# Antibody Fv variants against an mRNA interferase from Gammaproteobacteria

Target sequence: MRRGDIWLARLNPNTGAEIGKVRPVVILLAQRYLDAGSPVVMIAPLTTQFWPGMTALRIAVPQRGRLLKDSFVALEQTRALDRSRFGDTRLAELSADEMQILDRQLMAMFGMVIAPH

Starting heavy (HC) and light (LC) variable domains, each numbered sequentially: VH: DVQLQESGPSLVKPSQTLSLTCSVTGDSITENGYSWIRKFPGNRLEYMGYVYNKGRSYYNPSLKSRISITRDTSKNQYYLDLNSVTTEDTATYYCANVLMIYWGQGTLVTVSA VL: DIVLTQSPATLSVTPGNSVSLSCRASQSVGNLVHWYQQKSHESPRLLIKYSTKLASGIPSRFRGRGRGTRFRLSINSVETEDFGMYFCQQLYGSSVTFGGGTKLEIK

In silico complex, binder last:
Amino acid sequence: MRRGDIWLARLNPNTGAEIGKVRPVVILLAQRYLDAGSPVVMIAPLTTQFWPGMTALRIAVPQRGRLLKDSFVALEQTRALDRSRFGDTRLAELSADEMQILDRQLMAMFGMVIAPH
Amino acid sequence: DVQLQESGPSLVKPSQTLSLTCSVTGDSITENGYSWIRKFPGNRLEYMGYVYNKGRSYYNPSLKSRISITRDTSKNQYYLDLNSVTTEDTATYYCANVLMIYWGQGTLVTVSA
Amino acid sequence: DIVLTQSPATLSVTPGNSVSLSCRASQSVGNLVHWYQQKSHESPRLLIKYSTKLASGIPSRFRGRGRGTRFRLSINSVETEDFGMYFCQQLYGSSVTFGGGTKLEIK
Repeated sequence: MRRGDIWLARLNPNTGAEIGKVRPVVILLAQRYLDAGSPVVMIAPLTTQFWPGMTALRIAVPQRGRLLKDSFVALEQTRALDRSRFGDTRLAELSADEMQILDRQLMAMFGMVIAPH
Repeated sequence: DVQLQESGPSLVKPSQTLSLTCSVTGDSITENGYSWIRKFPGNRLEYMGYVYNKGRSYYNPSLKSRISITRDTSKNQYYLDLNSVTTEDTATYYCANVLMIYWGQGTLVTVSA
Repeated sequence: DIVLTQSPATLSVTPGNSVSLSCRASQSVGNLVHWYQQKSHESPRLLIKYSTKLASGIPSRFRGRGRGTRFRLSINSVETEDFGMYFCQQLYGSSVTFGGGTKLEIK
């Protein structure tokens, strides 16, 4: 399991606007913690739903590998999952360019972007 | 196999409301968003706005309060209403899904006296 | 609004040669860029979605690349059917915008 991989994971139970069911997720936890065997993995789910007003919270991930549909990373749905929630098979991975976009938008979502002076 | 078809008048007088219909087949508009785009003489494309499921919508600020995009899910149709038109609103009007992968054939609407 | 600036405005090419069309955004749009071809009296035809993904039924001589603010559409070995208008379009902002277009014409 590597940061930027896409795996299937069980997201239930969920409540309200939370994404549930079994869905592709992108691994966000830093590699050093993954390698150390962290029992909890930070992820963001993928969705096929998109509208322009959500674009700062969406990264397009066109179909690739075992990811059979054009999808979007839903950054606002970032959460921690126990390792037991993951399936056995990696579906795909984000490219370096896609991860760079994701990292910038994830930092902005958490308010970590430093305003220029 | 998503298909979109624009319909409505080809001629509208200044100060009137331009009203168009987009009929969608092969997809349910309750599950997906749809938009209106227009192409002016001179090949400039302008995004007009969208309506999406559960009442989400957006209108281009350049059109402000003149535009309304509505839907009838029982007929699987979208509607464009553009109020107080002028000759500057003469364009070919297209409906498309919100991702703009599928487009209608387009309909030319001329605004003149 | 996010402004998309396409260059050149017109590109003359002999069939068989390769070309590259530019689209620049006034701010980062991630990879949320589509490319369209439009011939006279036709609807826009989607060529490239999400900056790099070839649309269904589009010949592999078309290739897209770029992210953030700089995007390019390449056509290897231009064919006579490729002449027409080309538009880039961003879906990042709520106010979706199009570039002004590049006209590809025979030299």

All structures and outcomes here are computed predictions, and none comes from an experiment.

## HC Y52D + HC N53K + LC G93Q

Q: Is this variant predicted to bind more strongly or more weakly than the starting design?

A: Neither: it is about on par, and the starting design remains the incumbent, or best so far. In CDR-H2, Asp52 gives up the tyrosine's contact with target Trp51, as does nearby HC Arg56, while HC Lys53 only grazes target Gln49. LC Gln93 brushes target Pro52 and Thr55, as glycine does, plus Gly53. Contact with Trp51 may matter little, though the substitutions could offset one another.

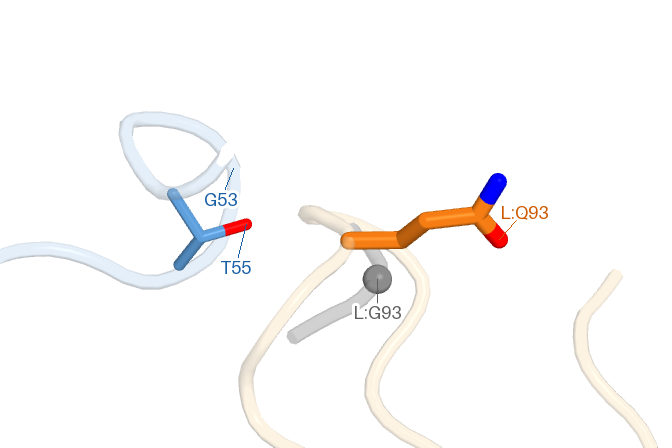
LC G93Q beside target Gly53 and Thr55, with the old side chain gray, the new one orange and target residues blue. Only one of the repeated predictions is pictured each time, with dashes for its possible hydrogen bonds; the text counts only contacts that most of the models share.

## LC K53S

Q: Is it true that LC K53S would leave predicted binding unaffected?

A: No, it would rise, and this variant becomes the incumbent. In CDR-L2, serine keeps the lysine's contact with target Pro62 but loses its hydrogen bond to the backbone of target Gln63. Elsewhere, HC Tyr52 reaches target Phe50 and HC Leu99 reaches target Phe72. Removing a long, charged side chain may let the surfaces settle together better.

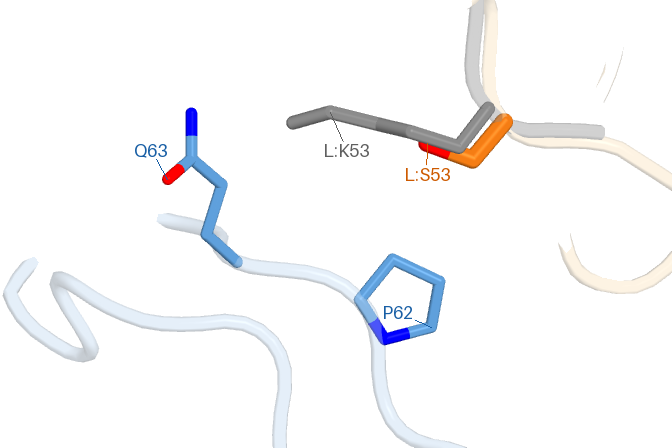
LC K53S with target Pro62 and Gln63.

## LC K49M

Q: In the model, is LC K49M affinity-enhancing, affinity-reducing or affinity-neutral?

A: Sharply affinity-reducing, so the incumbent stays. LC Lys49, a framework residue, forms a salt bridge with target Asp70, which uncharged methionine cannot do. Losing that pairing is a plausible cause, but the variant cannot be placed reliably on the target, so its contacts are unknown.

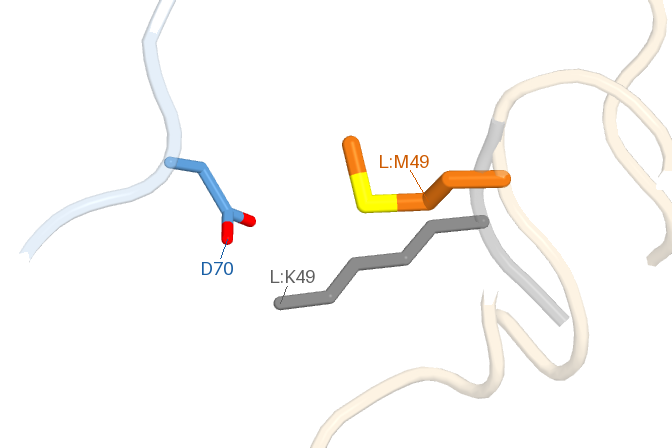
LC K49M near target Asp70, with the variant overlaid on the earlier design's pose.

## HC V98I

Q: Is HC V98I expected to make a stronger or weaker binder than the incumbent?

A: Stronger, and it is carried forward. Both side chains rest against target Pro52 from CDR-H3, and isoleucine's extra carbon may fill that space better. The surroundings shift too. HC Tyr52 trades packing against target Phe50 for a hydrogen bond to its backbone and contact with Pro52. HC Tyr50 loses target Trp51 and a hydrogen bond to the Pro52 backbone, while LC Arg67 gains packing against target Gln100.

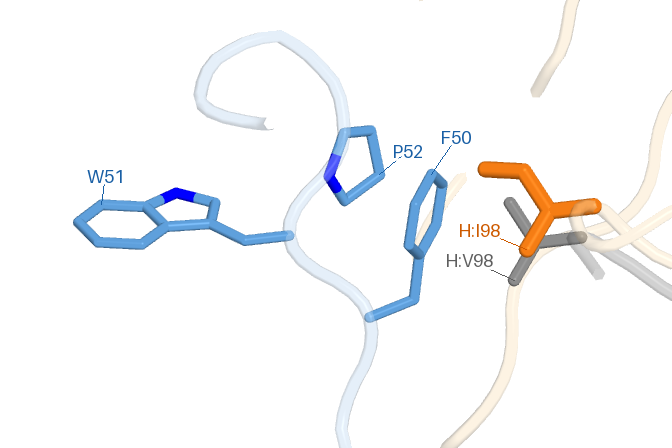
HC V98I with target Phe50, Trp51 and Pro52.

## HC I101A + LC L32Y + LC S53T

Q: Would these substitutions leave modelled binding unchanged?

A: No, it would drop, and none is kept. In CDR-L1, Leu32 touches only target Thr55, whereas tyrosine also reaches target Arg58, Ala60 and Phe72 and hydrogen-bonds to the Arg58 backbone. LC Thr53 meets target Pro62 as serine does, and HC position 101 has no stable target contact either way. The added contacts do not explain the decline, and no single substitution can be blamed.

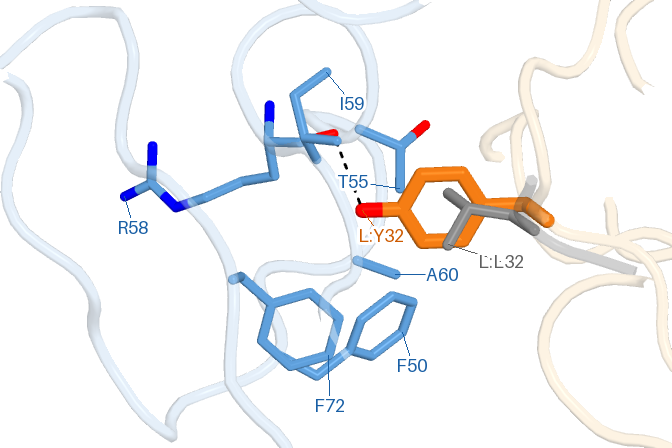
LC L32Y with target Phe50, Thr55, Arg58, Ile59, Ala60 and Phe72.

## LC Y92W

Q: How is LC Y92W categorised for predicted affinity: enhancing, reducing or neutral?

A: Neutral, so tyrosine stays. In CDR-L3, both rings lie against target Thr55 and Ala56. Tryptophan extends to target Gln105, and HC Ile98 gains target Phe50, but the hydrogen bond from the LC backbone at position 92 to Thr55 disappears. These gains and losses may roughly cancel.

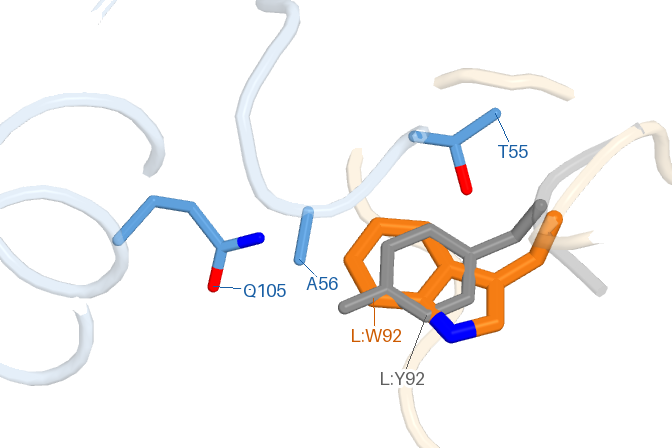
LC Y92W with target Thr55, Ala56 and Gln105.

## LC L32N

Q: Does the model make LC L32N a stronger or weaker binder than the incumbent?

A: Far weaker, and leucine stays. Asparagine loses the leucine's contact with target Thr55 and forms no lasting replacement. HC Ile98 and LC Leu91 both gain target Phe50, without rescuing the variant. Since asparagine is close to leucine in size but polar, this position probably needs a nonpolar surface.

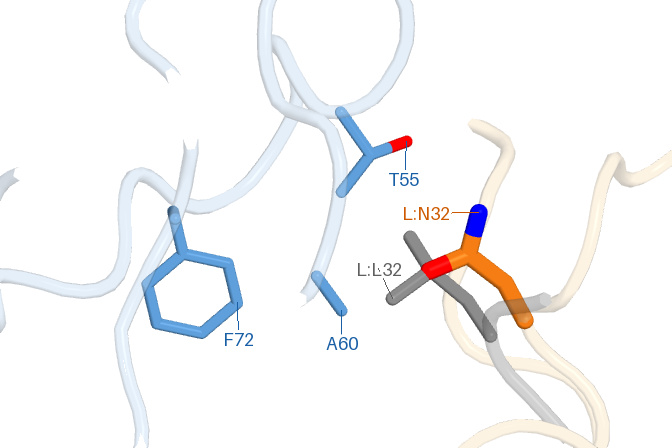
LC L32N with target Thr55, Ala60 and Phe72.

## HC S57T + LC L32F + LC V33F

Q: Is it true that this combination would have no effect on computed binding?

A: No, binding is predicted to rise, and all three enter the incumbent. LC Phe32 spreads beyond target Thr55 to Phe50, Arg58, Ala60 and Phe72, a largely nonpolar patch suited to an aromatic ring. HC Ile98 and LC Leu91 also pick up target Phe50. HC position 57 and LC position 33 make no stable target contact before or after, but could act indirectly, so the ring cannot be given the credit.

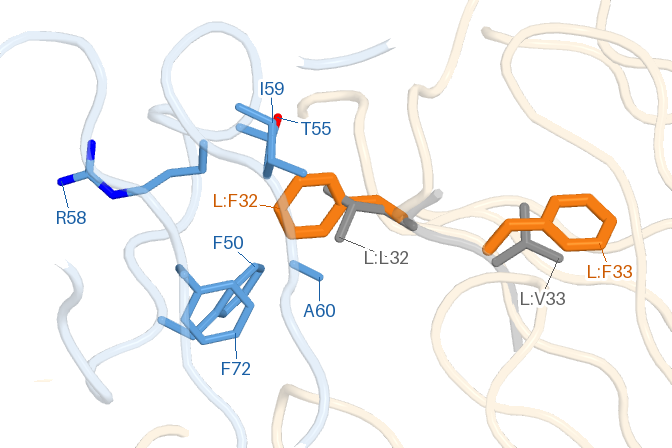
LC L32F + LC V33F with target Phe50, Thr55, Arg58, Ile59, Ala60 and Phe72.

## HC E31S

Q: Is HC E31S predicted to be affinity-enhancing, affinity-reducing or affinity-neutral?

A: Affinity-neutral, and it is not adopted. Neither glutamate nor serine at this CDR-H1 position holds a contact with the target, which probably explains why removing the charge matters so little.

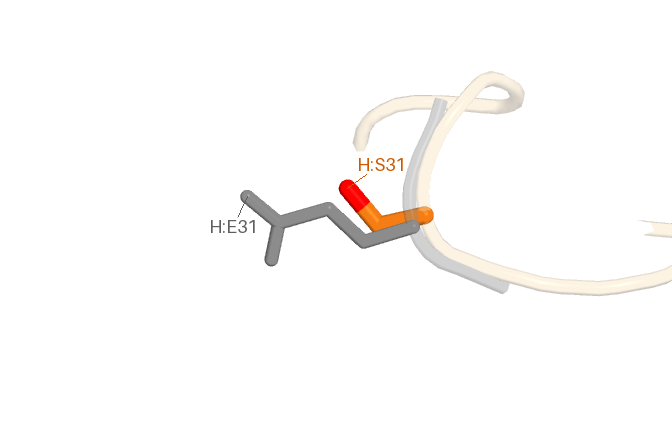
HC E31S, with no target residue near enough to be drawn.

## LC F32L

Q: Is LC F32L a stronger or weaker binder than the incumbent in the model?

A: Neither, it is about level, and phenylalanine stays. Leucine retreats to target Thr55 alone, and HC Ile98 loses target Phe50. The ring's wider reach thus appears dispensable. The earlier gain may owe more to HC S57T or LC V33F, although neither is tested alone.

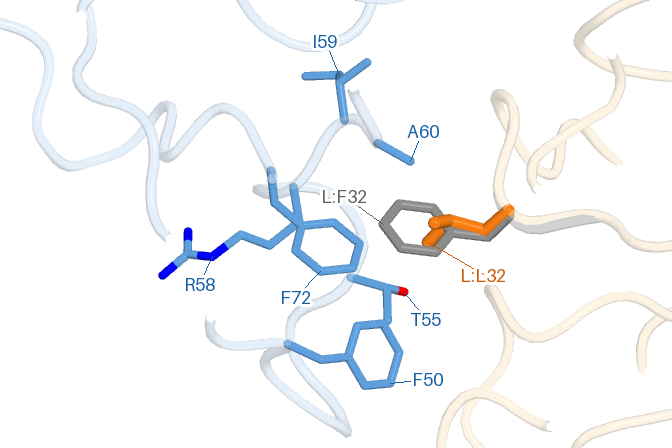
LC F32L with target Phe50, Thr55, Arg58, Ile59, Ala60 and Phe72.

## LC G30N + LC S95P + LC V96F

Q: Would predicted binding be unaffected by these substitutions?

A: No, it would rise, making this the new incumbent. In CDR-L1, Gly30 only skims target Ile101 and Gln105, whereas asparagine sits against Ile101 on the target's helix. In CDR-L3, Phe96 reaches target Phe50, where the incumbent's valine has no stable contact. Position 95 stays off the target, though proline may stiffen the loop. Any of these could contribute.

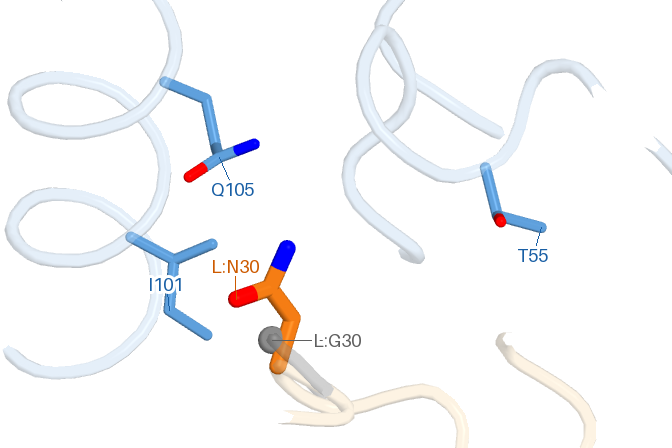
LC G30N with target Thr55, Ile101 and Gln105.

## HC Y50F + LC S53V + LC Y92P

Q: In the model, does this set enhance affinity, reduce it or leave it unchanged?

A: It reduces affinity greatly and is discarded. HC Phe50 still meets target Pro52, and LC Val53 still meets target Pro62. LC Pro92 touches target Thr55 but loses Ala56 and the backbone hydrogen bond. LC Asn31 also loses its packing and hydrogen bond with target Ala60, which LC Phe32 now touches, and HC Tyr52 loses target Trp51. Proline may distort CDR-L3 and disturb its neighbours, but it is not tested alone. The lost Thr55 bond seems an insufficient explanation, since LC Y92W also lacks it.

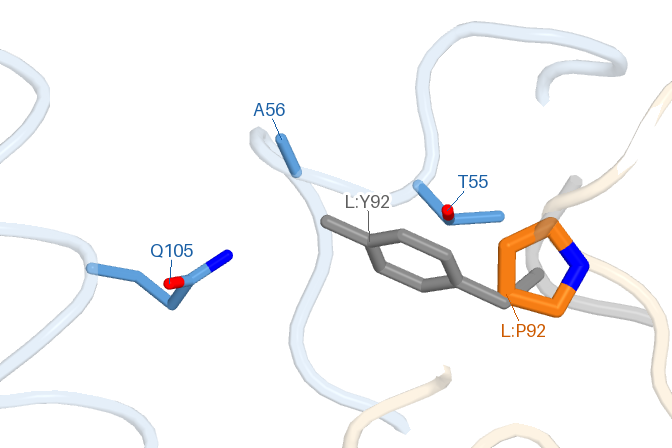
LC Y92P with target Thr55, Ala56 and Gln105.

## HC Y52I

Q: Is HC Y52I expected to bind more strongly or more weakly than the incumbent?

A: Neither, it is comparable, and tyrosine is retained. Tyrosine hydrogen-bonds to the backbone of target Phe50 and lies against Trp51 and Pro52, while isoleucine keeps none of this. Together with the earlier variant containing HC Y52D, this suggests that these contacts contribute little.

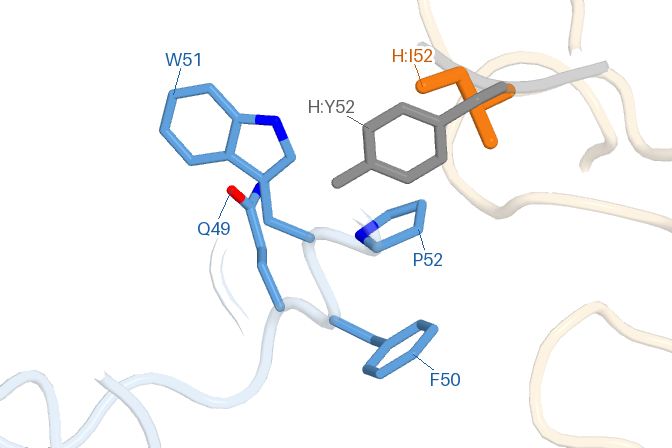
HC Y52I with target Gln49, Phe50, Trp51 and Pro52.

## LC K49F

Q: Is it true that LC K49F would leave modelled binding as it is?

A: No, it would drop steeply, so lysine stays. Phenylalanine touches target Pro62 but cannot form the salt bridge with target Asp70. LC Arg67 also loses packing against target Gln100, and LC Leu91 loses target Phe50. As with methionine, a nonpolar side chain seems unable to replace the charge.

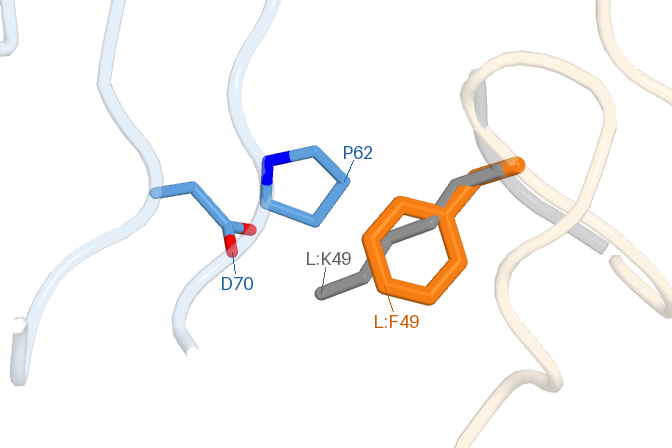
LC K49F with target Pro62 and Asp70.

## HC L99W + LC Y50F + LC F96Y

Q: Which describes the predicted effect here: affinity-enhancing, affinity-reducing or affinity-neutral?

A: Affinity-reducing, so the incumbent stands. HC Trp99 keeps the leucine's contact with target Phe50 and adds target Phe72. LC Phe50 covers target Ala60, Pro62 and Phe72 just as tyrosine does. LC Tyr96 only grazes target Phe50 and Pro52, losing the phenylalanine's firmer contact with Phe50. Crowding or an awkward hydroxyl near that target ring may be responsible, but the effects cannot be separated.

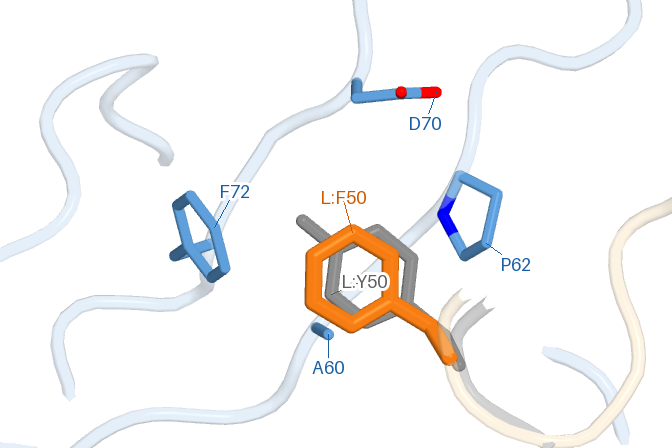
LC Y50F with target Ala60, Pro62, Asp70 and Phe72.

## The final design

The best design carries HC S57T + HC V98I and LC G30N + LC L32F + LC V33F + LC K53S + LC S95P + LC V96F. It is predicted to bind far better than the starting design, with a confidently modelled interface.

Final sequences: VH: DVQLQESGPSLVKPSQTLSLTCSVTGDSITENGYSWIRKFPGNRLEYMGYVYNKGRTYYNPSLKSRISITRDTSKNQYYLDLNSVTTEDTATYYCANILMIYWGQGTLVTVSA VL: DIVLTQSPATLSVTPGNSVSLSCRASQSVNNFFHWYQQKSHESPRLLIKYSTSLASGIPSRFRGRGRGTRFRLSINSVETEDFGMYFCQQLYGSPFTFGGGTKLEIK

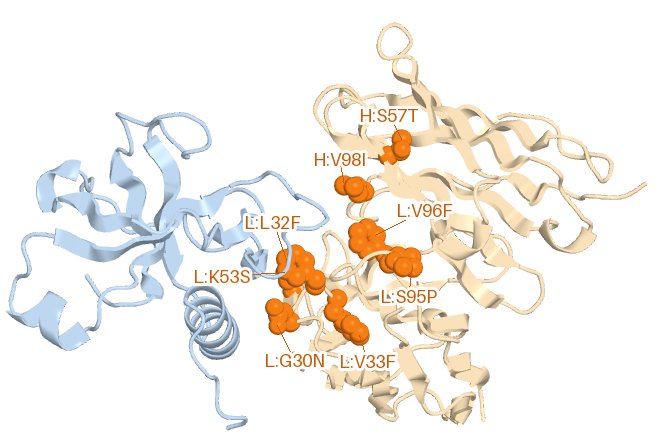
The final complex, with the target pale blue, the binder pale orange and side chains that differ from the start as orange spheres.

## What this target wants

The predictions most clearly favor lysine at LC 49, opposite target Asp70, and a hydrophobic residue at LC 32, against target Thr55, where leucine and phenylalanine do about equally well. They also favor serine over lysine at LC 53, beside target Pro62, and isoleucine over valine at HC 98, beside target Pro52.

In the final model, HC Ile98, HC Leu99, LC Phe32, LC Leu91 and LC Phe96 surround target Phe50 with nonpolar side chains. LC Tyr92 covers target Thr55 and Ala56, and tryptophan is tolerated in its place. LC Tyr50 spans target Ala60, Pro62 and Phe72. LC Asn31 hydrogen-bonds to the backbone of target Ala60, and LC Arg67 forms a salt bridge with target Asp97, though neither is tested by substitution. HC positions 31 and 52 appear permissive.

The predictions argue against nonpolar replacements at LC 49, asparagine at LC 32 and, less certainly, proline at LC 92. Extra contacts alone do not ensure better predicted binding.